Biochemist: What is the target, and where does the binder sit on it?

Structural biologist: It is a DUF2577 domain-containing protein, possibly just one domain of it. The site is made of loops and neighbouring strands, with hydrophobic side chains lying among charged ones. All the structures and changes in binding here are computed, with none measured.

Biochemist: The target sequence is: MDSEYMKIVNTIKEIASTVISNGEPMEVIVGEVVSISPLAIKIDPKLTVPEENIILTKNTCEWTMEMSVDHVTENRAGGGGMAEYASHNHEYKGRKKYLVHNQLVMGDKVIMLKETGGQRYIALDRWYNPNRGCTTK

The starting binder is this nanobody: QLQLVESGGGLVQAGGSMRLSCAASRNIAKHVLGWHRQAPGKQRELVAKISDTVTYYADSVKGRFTISRDNTKNTVYLQMNSLKVEDTAVYYCAARVQYFAKMYWGQGTQVTVSS

Predicted structure:
């Protein structure tokens, strides 16, 4: 095997490796919320993403949800004497708006996408957290 | 570049009422808007917020405070009724474009409730 040939091959491999890493490809990263005012997410022992570089989703911020609902309360009767009322229920029906409290809190583990080019991060969703609606049941 | 300026604070007797205003330097129709407060020696806490037409209030102020906004004047308001001494704090206006983490803050206005 010609040693000059192997030097050329190794140089080509190094150049290719460098071109790929310099492109800063998109990655999936797990981070942890270390501050909430301002928001900061630690993704590496040496790197914490500040709030200006974070994009949130419905899973990681508050947002307004509109739902169609159609249910009734349980039947109830009560009172006595002149205050007595007959058994009845109440409809809860129609299009209702709700504020969903999905904002990140201290210690949340967050699934992140690093955008190609390395400047912005999308906080997609949090890892399991039983105190925020994730239950074992 | 969003600038927020609070006004309307001051001294008020317990049981009284006060209205805070927050003027924004540009259109706020698509922002989540809120009021926070910080009492001496305590951390800043959320008091109220409004997103679209839906409001949220801290338990300590429910039924006494009302947040509203006027998009034509780029202004958000906090009507405070039945004020208590524990409501004494610096009140800050806050805004955020939905789905962006960056928060914009005003400089704050002092509210002092005397007994």
């Amino acid at each position: 095997m010609d040693s000059e040939y192997m030097k050329i091959v190794n140089t080509i491999k190094e150049i290719a490796s460098t071109v790929i890493s310099n492109g800063e490809p998109m990655e999936v990263i797990v981070g942890e919320v270390v501050s909430i005012s301002p928001l900061a997410i630690k993704i590496d022992p040496k790197l914490t993403v500040p709030e200006e570089n974070i994009i949130l989703t419905k899973n990681t911020c508050e947002w307004t949800m509109e739902m169609s609902v159609d249910h009734v309360t349980e039947n109830r009767a009560g009172g006595g004497g002149m205050a007595e009322y007959a058994s009845h229920n109440h409809e809860y029906k129609g299009r209702k708006k709700y504020l969903v409290h999905n904002q990140l809190v201290m210690g949340d583990k967050v699934i992140m996408l690093k955008e190609t080019g390395g400047q912005r991060y999308i906080a997609l969703d949090r890892w399991y957290n039983p105190n925020r609606g994730c239950t074992t049941k | 570049q969003l600038q927020l300026v609070e006004s309307g604070g001051g001294l008020v007797q317990a049981g009284g009422s006060m209205r805070l205003s927050c003027a924004a330097s540009r259109n706020i129709a698509k922002h989540v808007l809120g009021w926070h407060r910080q009492a001496p020696g305590k951390q800043r806490e959320l008091v109220a917020k409004i997103s679209d037409t839906v409001t949220y209030y801290a338990d300590s102020v429910k039924g006494r405070f009302t947040i509203s906004r006027d998009n034509t004047k780029n202004t958000v308001y906090l009507q405070m009724n039945s004020l208590k001494v524990e409501d004494t704090a610096v009140y800050y206006c806050a805004a955020r474009v939905q789905y962006f983490a960056k928060m914009y803050w005003g400089q704050g206005t002092q509210v002092t409730v005397s007994s």

Numbering runs sequentially along each chain, without an antibody scheme. How do the two meet?

Structural biologist: Mostly through the binder's CDR2 and CDR3 loops. CDR2 lies against the target's strand residues Thr64, Lys97 and Leu99. CDR3 follows the target's loop residues from Glu51 to Glu62, and CDR1 also reaches Glu62.

Biochemist: What happens with valine 32 to arginine in CDR1, together with lysine 102 to proline in CDR3?

Structural biologist: Predicted affinity decreases. Val32 originally rests against the target's Glu62, and Lys102 against its Glu51. The variant cannot be placed reliably, so its contacts are unknown. Arginine may be too long, or proline may distort CDR3, but the two effects cannot be separated.

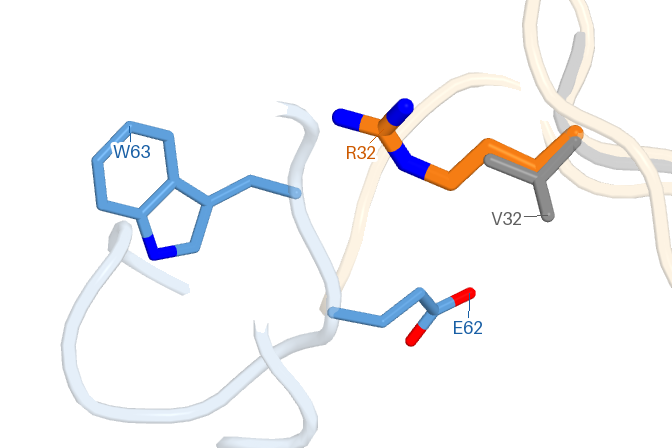
Valine 32 to arginine is laid onto the earlier design's pose, with the old side chain gray, the new one orange and the target's Glu62 and Trp63 blue. Throughout, dashed lines are the polar contacts of just the one model drawn; the text follows the consensus of the predictions, so the two can differ.

Biochemist: And lysine 49 to arginine in CDR2, with alanine 101 to lysine in CDR3?

Structural biologist: Computed binding goes down. Lys49 only grazes the target, whereas Ala101 nestles against the target's Glu51, Ile54 and Leu56 and shares a backbone hydrogen bond with Ile54. No dependable pose emerges. A long, charged lysine plausibly fits badly in that partly hydrophobic spot, though either substitution could be responsible.

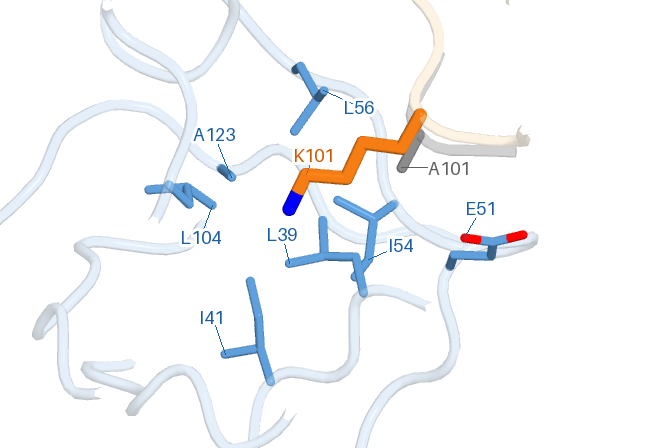
Alanine 101 to lysine is laid onto the earlier design's pose, among target residues including Leu39, Glu51, Ile54 and Leu56.

Biochemist: What about arginine 96 to tyrosine, in CDR3?

Structural biologist: That variant is less likely to bind, by the model. Arg96 forms a salt bridge with the target's Glu62, which a neutral tyrosine cannot reproduce. The new arrangement is uncertain, but losing that charge pair is a reasonable explanation.

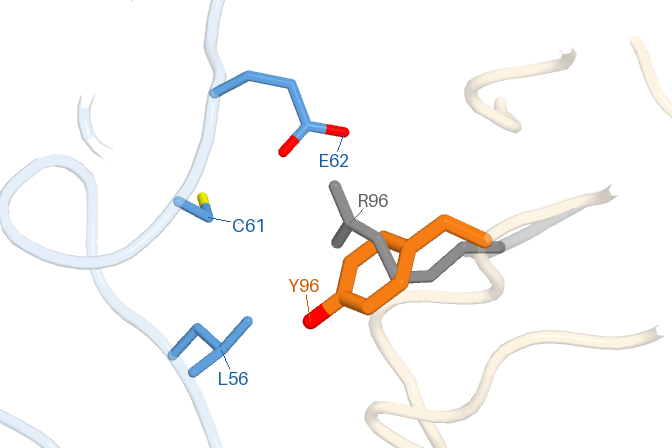
Arginine 96 to tyrosine is laid onto the earlier design's pose, beside the target's Leu56, Cys61 and Glu62.

Biochemist: Suppose CDR3 takes both tyrosine 99 to threonine and alanine 101 to tyrosine.

Structural biologist: Predicted affinity falls. Tyr99 lies across the target's Leu56, Thr57, Lys58 and Cys61, with a backbone hydrogen bond to Leu56, while Ala101 fits closely against its Ile54. The variant has no trustworthy placement. It may remove a ring where one is useful and add one where room is scarce, but neither effect is isolated.

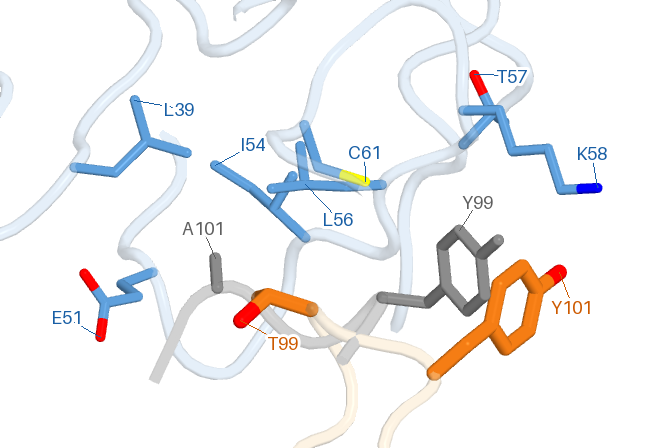
Tyrosine 99 to threonine and alanine 101 to tyrosine appear with target residues including Ile54, Leu56, Lys58 and Cys61.

Biochemist: How does glutamine 98 to arginine fare, in the same loop?

Structural biologist: It lowers computed binding. Gln98 only brushes the target's Glu62, Trp63 and Thr64, and the arginine's position is unresolved, so the contacts do not explain the result. A nearby glutamate is apparently no guarantee that added positive charge helps.

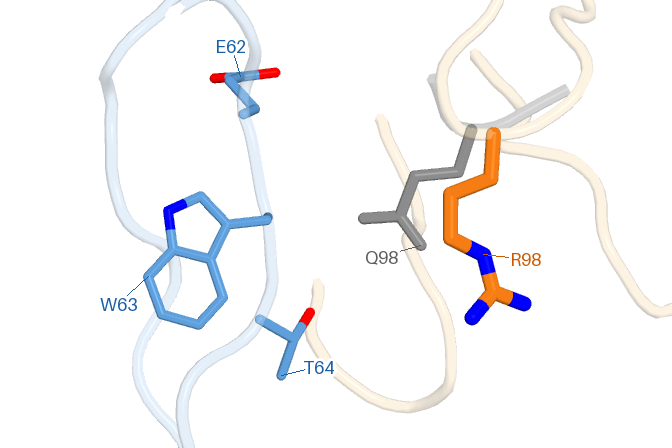
Glutamine 98 to arginine is shown with the target's Glu62, Trp63 and Thr64.

Biochemist: And methionine 103 to proline, further along CDR3?

Structural biologist: By the model, binding becomes less likely. Met103 hydrogen-bonds to the target's Glu51 through its backbone. Proline has no amide hydrogen to donate and restricts the backbone's shape, so it may break that bond, although there is no reliable structure to confirm this.

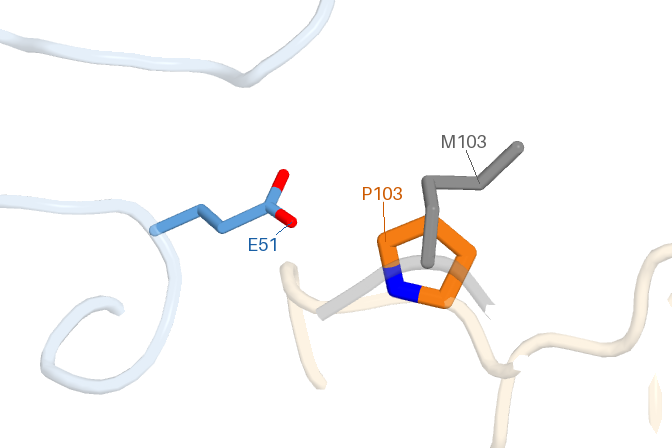
Methionine 103 to proline is shown with the target's Glu51.

Biochemist: What does lysine 102 to asparagine do?

Structural biologist: Predicted affinity decreases. Lys102 leans on the target's Glu51, next to the similarly acidic Glu52. The variant's pose is uncertain, but I would infer that lysine's particular reach, shape and charge suit this patch better than a short, neutral amide.

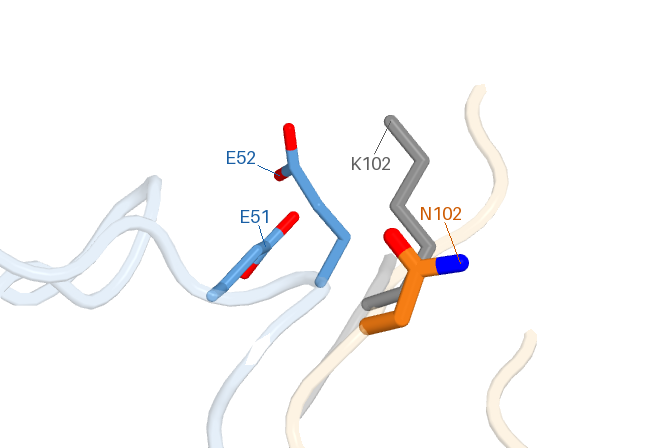
Lysine 102 to asparagine appears beside the target's Glu51 and Glu52.

Biochemist: What about lysine 102 to arginine, paired with glutamine 98 to methionine?

Structural biologist: Computed binding goes down, so the starting nanobody remains the working design. With no convincing pose, it is unclear whether arginine keeps lysine's contact with the target's Glu51. Preserving the charge is not enough in this pair. Arginine's broader tip or the loss of the binder's polar Gln98 could be the cause.

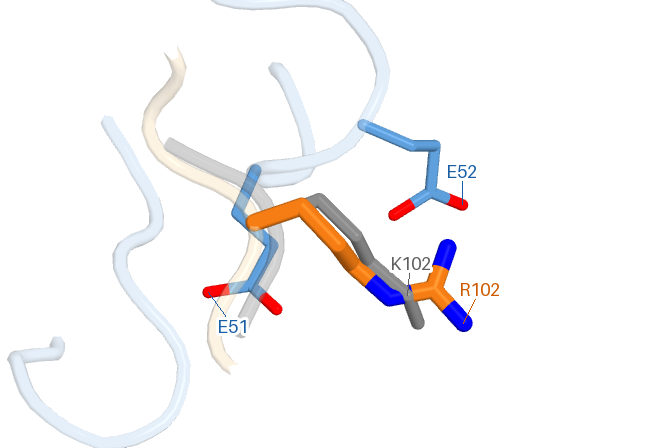
Lysine 102 to arginine appears beside the target's Glu51 and Glu52.

Biochemist: And valine 32 to isoleucine, in CDR1?

Structural biologist: Predicted affinity increases, and this variant becomes the working design. Ile32 rests against the target's Glu62 just as valine does, so no new partner explains the gain. One extra carbon may fill the space better, without the length and charge of arginine.

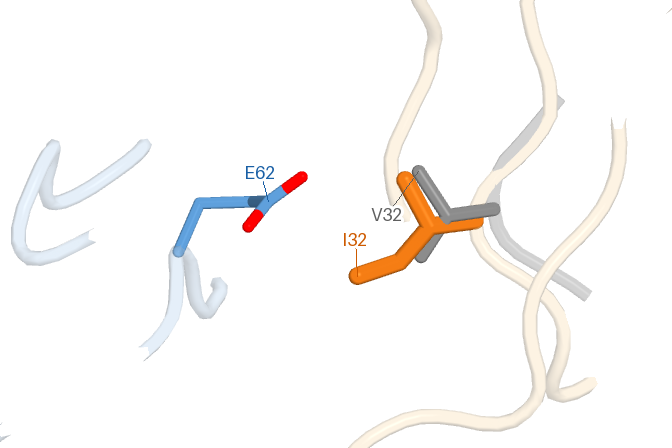
Valine 32 to isoleucine is shown with the target's Glu62.

Biochemist: With Ile32 in place, what comes of serine 51 to phenylalanine in CDR2?

Structural biologist: The variant is more likely to bind, by the model, and Phe51 joins Ile32 in the working design. Ser51 hydrogen-bonds to the target's Thr64 through both backbone and side chain. Phe51 instead presses against the target's Thr64 and Leu99. Covering that leucine and the threonine's nonpolar surface seems to outweigh the lost bonds.

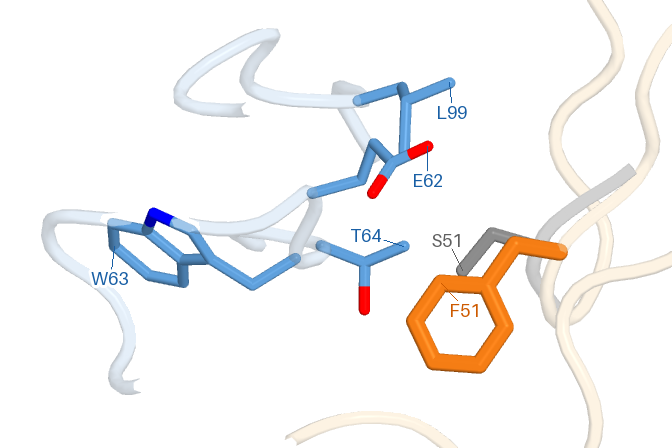
Serine 51 to phenylalanine is shown with the target's Glu62, Trp63, Thr64 and Leu99.

Biochemist: How does tyrosine 99 to glutamine compare with that design?

Structural biologist: Computed binding drops. Gln99 keeps the backbone hydrogen bond to the target's Leu56 but loses the ring's packing against Leu56, Thr57, Lys58 and Cys61. The binder's Gln98 picks up contact with Cys61, apparently too little to compensate. This suggests that the side chain at 99 matters in its own right.

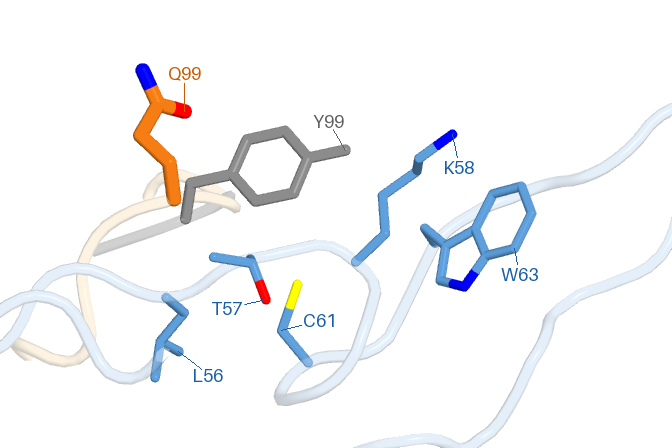
Tyrosine 99 to glutamine appears with the target's Leu56, Thr57, Lys58, Cys61 and Trp63.

Biochemist: And tyrosine 99 to phenylalanine?

Structural biologist: Predicted affinity decreases here too. Phe99 retains the backbone bond and the same packing partners, and the binder's Val54 gains contact with the target's Thor64, so the contacts leave the loss unexplained. Since the two residues differ only by tyrosine's hydroxyl, that group presumably contributes something.

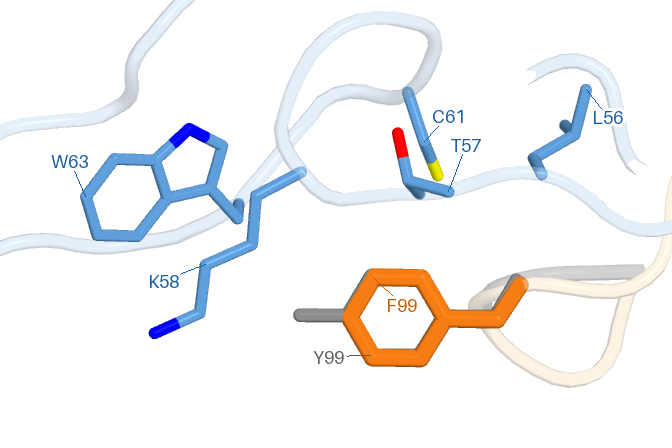
Tyrosine 99 to phenylalanine is drawn with the target's Leu56, Thr57, Lys58, Cys61 and Trp63.

Biochemist: What about tyrosine 99 to leucine?

Structural biologist: Computed binding goes down sharply, and the working design keeps Tyr99. Where tyrosine spans the target's loop from Leu56 to Cys61, the leucine variant cannot be positioned with confidence. Hydrophobicity alone seems insufficient. Taken together, the substitutions here suggest a preference for a flat ring with a polar tip.

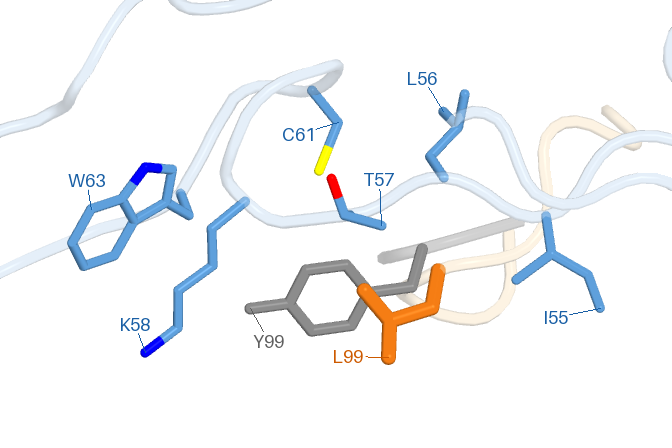
Tyrosine 99 to leucine is shown among target residues including Leu56, Thr57, Lys58 and Cys61.

Biochemist: In CDR2, what does aspartate 52 to asparagine do?

Structural biologist: Predicted affinity is about the same, and Asp52 stays. Its salt bridge to the target's Lys97 disappears in the variant, but Asn52 hydrogen-bonds to and rests against the target's Thr64, which the binder's Val54 now also contacts. Those gains may offset the lost charge pair.

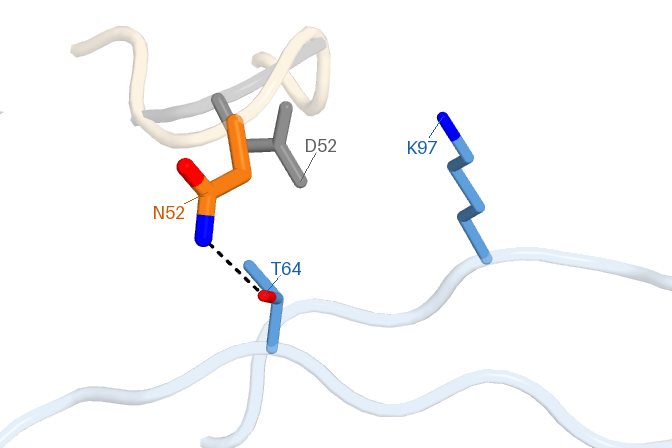
Aspartate 52 to asparagine appears with the target's Thr64 and Lys97.

Biochemist: And phenylalanine 51 to valine in CDR2, with phenylalanine 100 to leucine in CDR3?

Structural biologist: Predicted affinity increases greatly, and both substitutions enter the working design. Val51 keeps the packing against the target's Thr64 and Leu99 and adds its Glu62 and Trp63. Phe100 rests on the target's Ile55, whereas Leu100 only skims that stretch. Elsewhere, the binder's Asp52 gains a hydrogen bond and packing with the target's Thr64, and the binder's Thr53 gains a hydrogen bond to the target's Lys97. A compact hydrophobic residue at 51 may let CDR2 settle closer, but neither substitution can be credited alone.

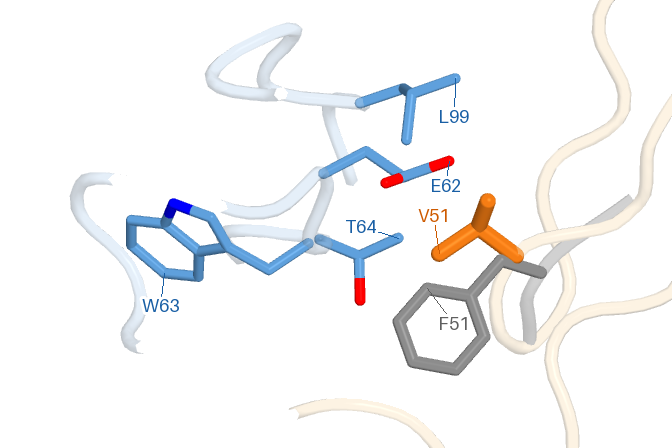
Phenylalanine 51 to valine is shown with the target's Glu62, Trp63, Thr64 and Leu99.

Biochemist: Which design ranks highest overall?

Structural biologist: The one that differs from the start by valine 32 to isoleucine, serine 51 to valine and phenylalanine 100 to leucine. By the model, it is far more likely to bind than the starting nanobody, and its interface is predicted with confidence.

Its sequence is: QLQLVESGGGLVQAGGSMRLSCAASRNIAKHILGWHRQAPGKQRELVAKIVDTVTYYADSVKGRFTISRDNTKNTVYLQMNSLKVEDTAVYYCAARVQYLAKMYWGQGTQVTVSS

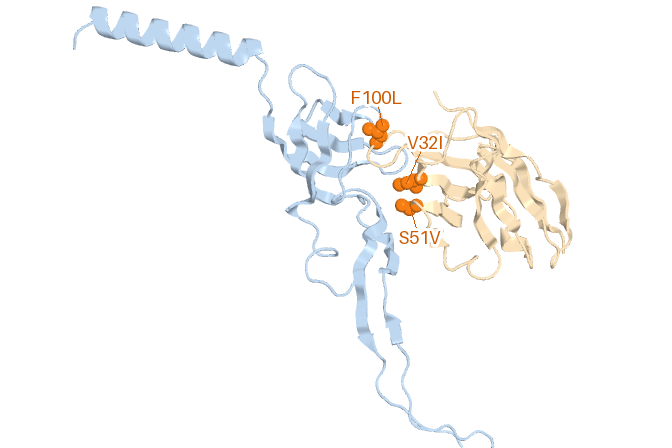
The whole final complex shows the target in pale blue and the binder in pale orange, with side chains that differ from the start as orange spheres.

Biochemist: So what does this target want from a binder?

Structural biologist: The predictions favor a CDR3 that hydrogen-bonds through its backbone at Tyr99, Ala101 and Met103 to the target's Leu56, Ile54 and Glu51, respectively. Tyrosine is preferred at 99, and probably a small side chain at 101. They also favor positive charges facing the target's glutamates: in the best design, the binder's Lys49 and Arg96 pair with Glu62, and its Lys102 with Glu51.

On the binder, isoleucine is favored at 32 and a hydrophobic residue at 51, with valine ranking highest when accompanied by Leu100. Position 52 accepts aspartate or asparagine. Nearby, Thr53 hydrogen-bonds to the target's Lys97, while Val54 and Tyr56 help cover the target's Leu99.

The predictions argue against replacing the binder's Arg96, Tyr99 or Lys102, and against arginine at 98 or proline at 103. Bulky residues at 101 and arginine at 32 also look unfavorable, though that evidence comes only from paired substitutions.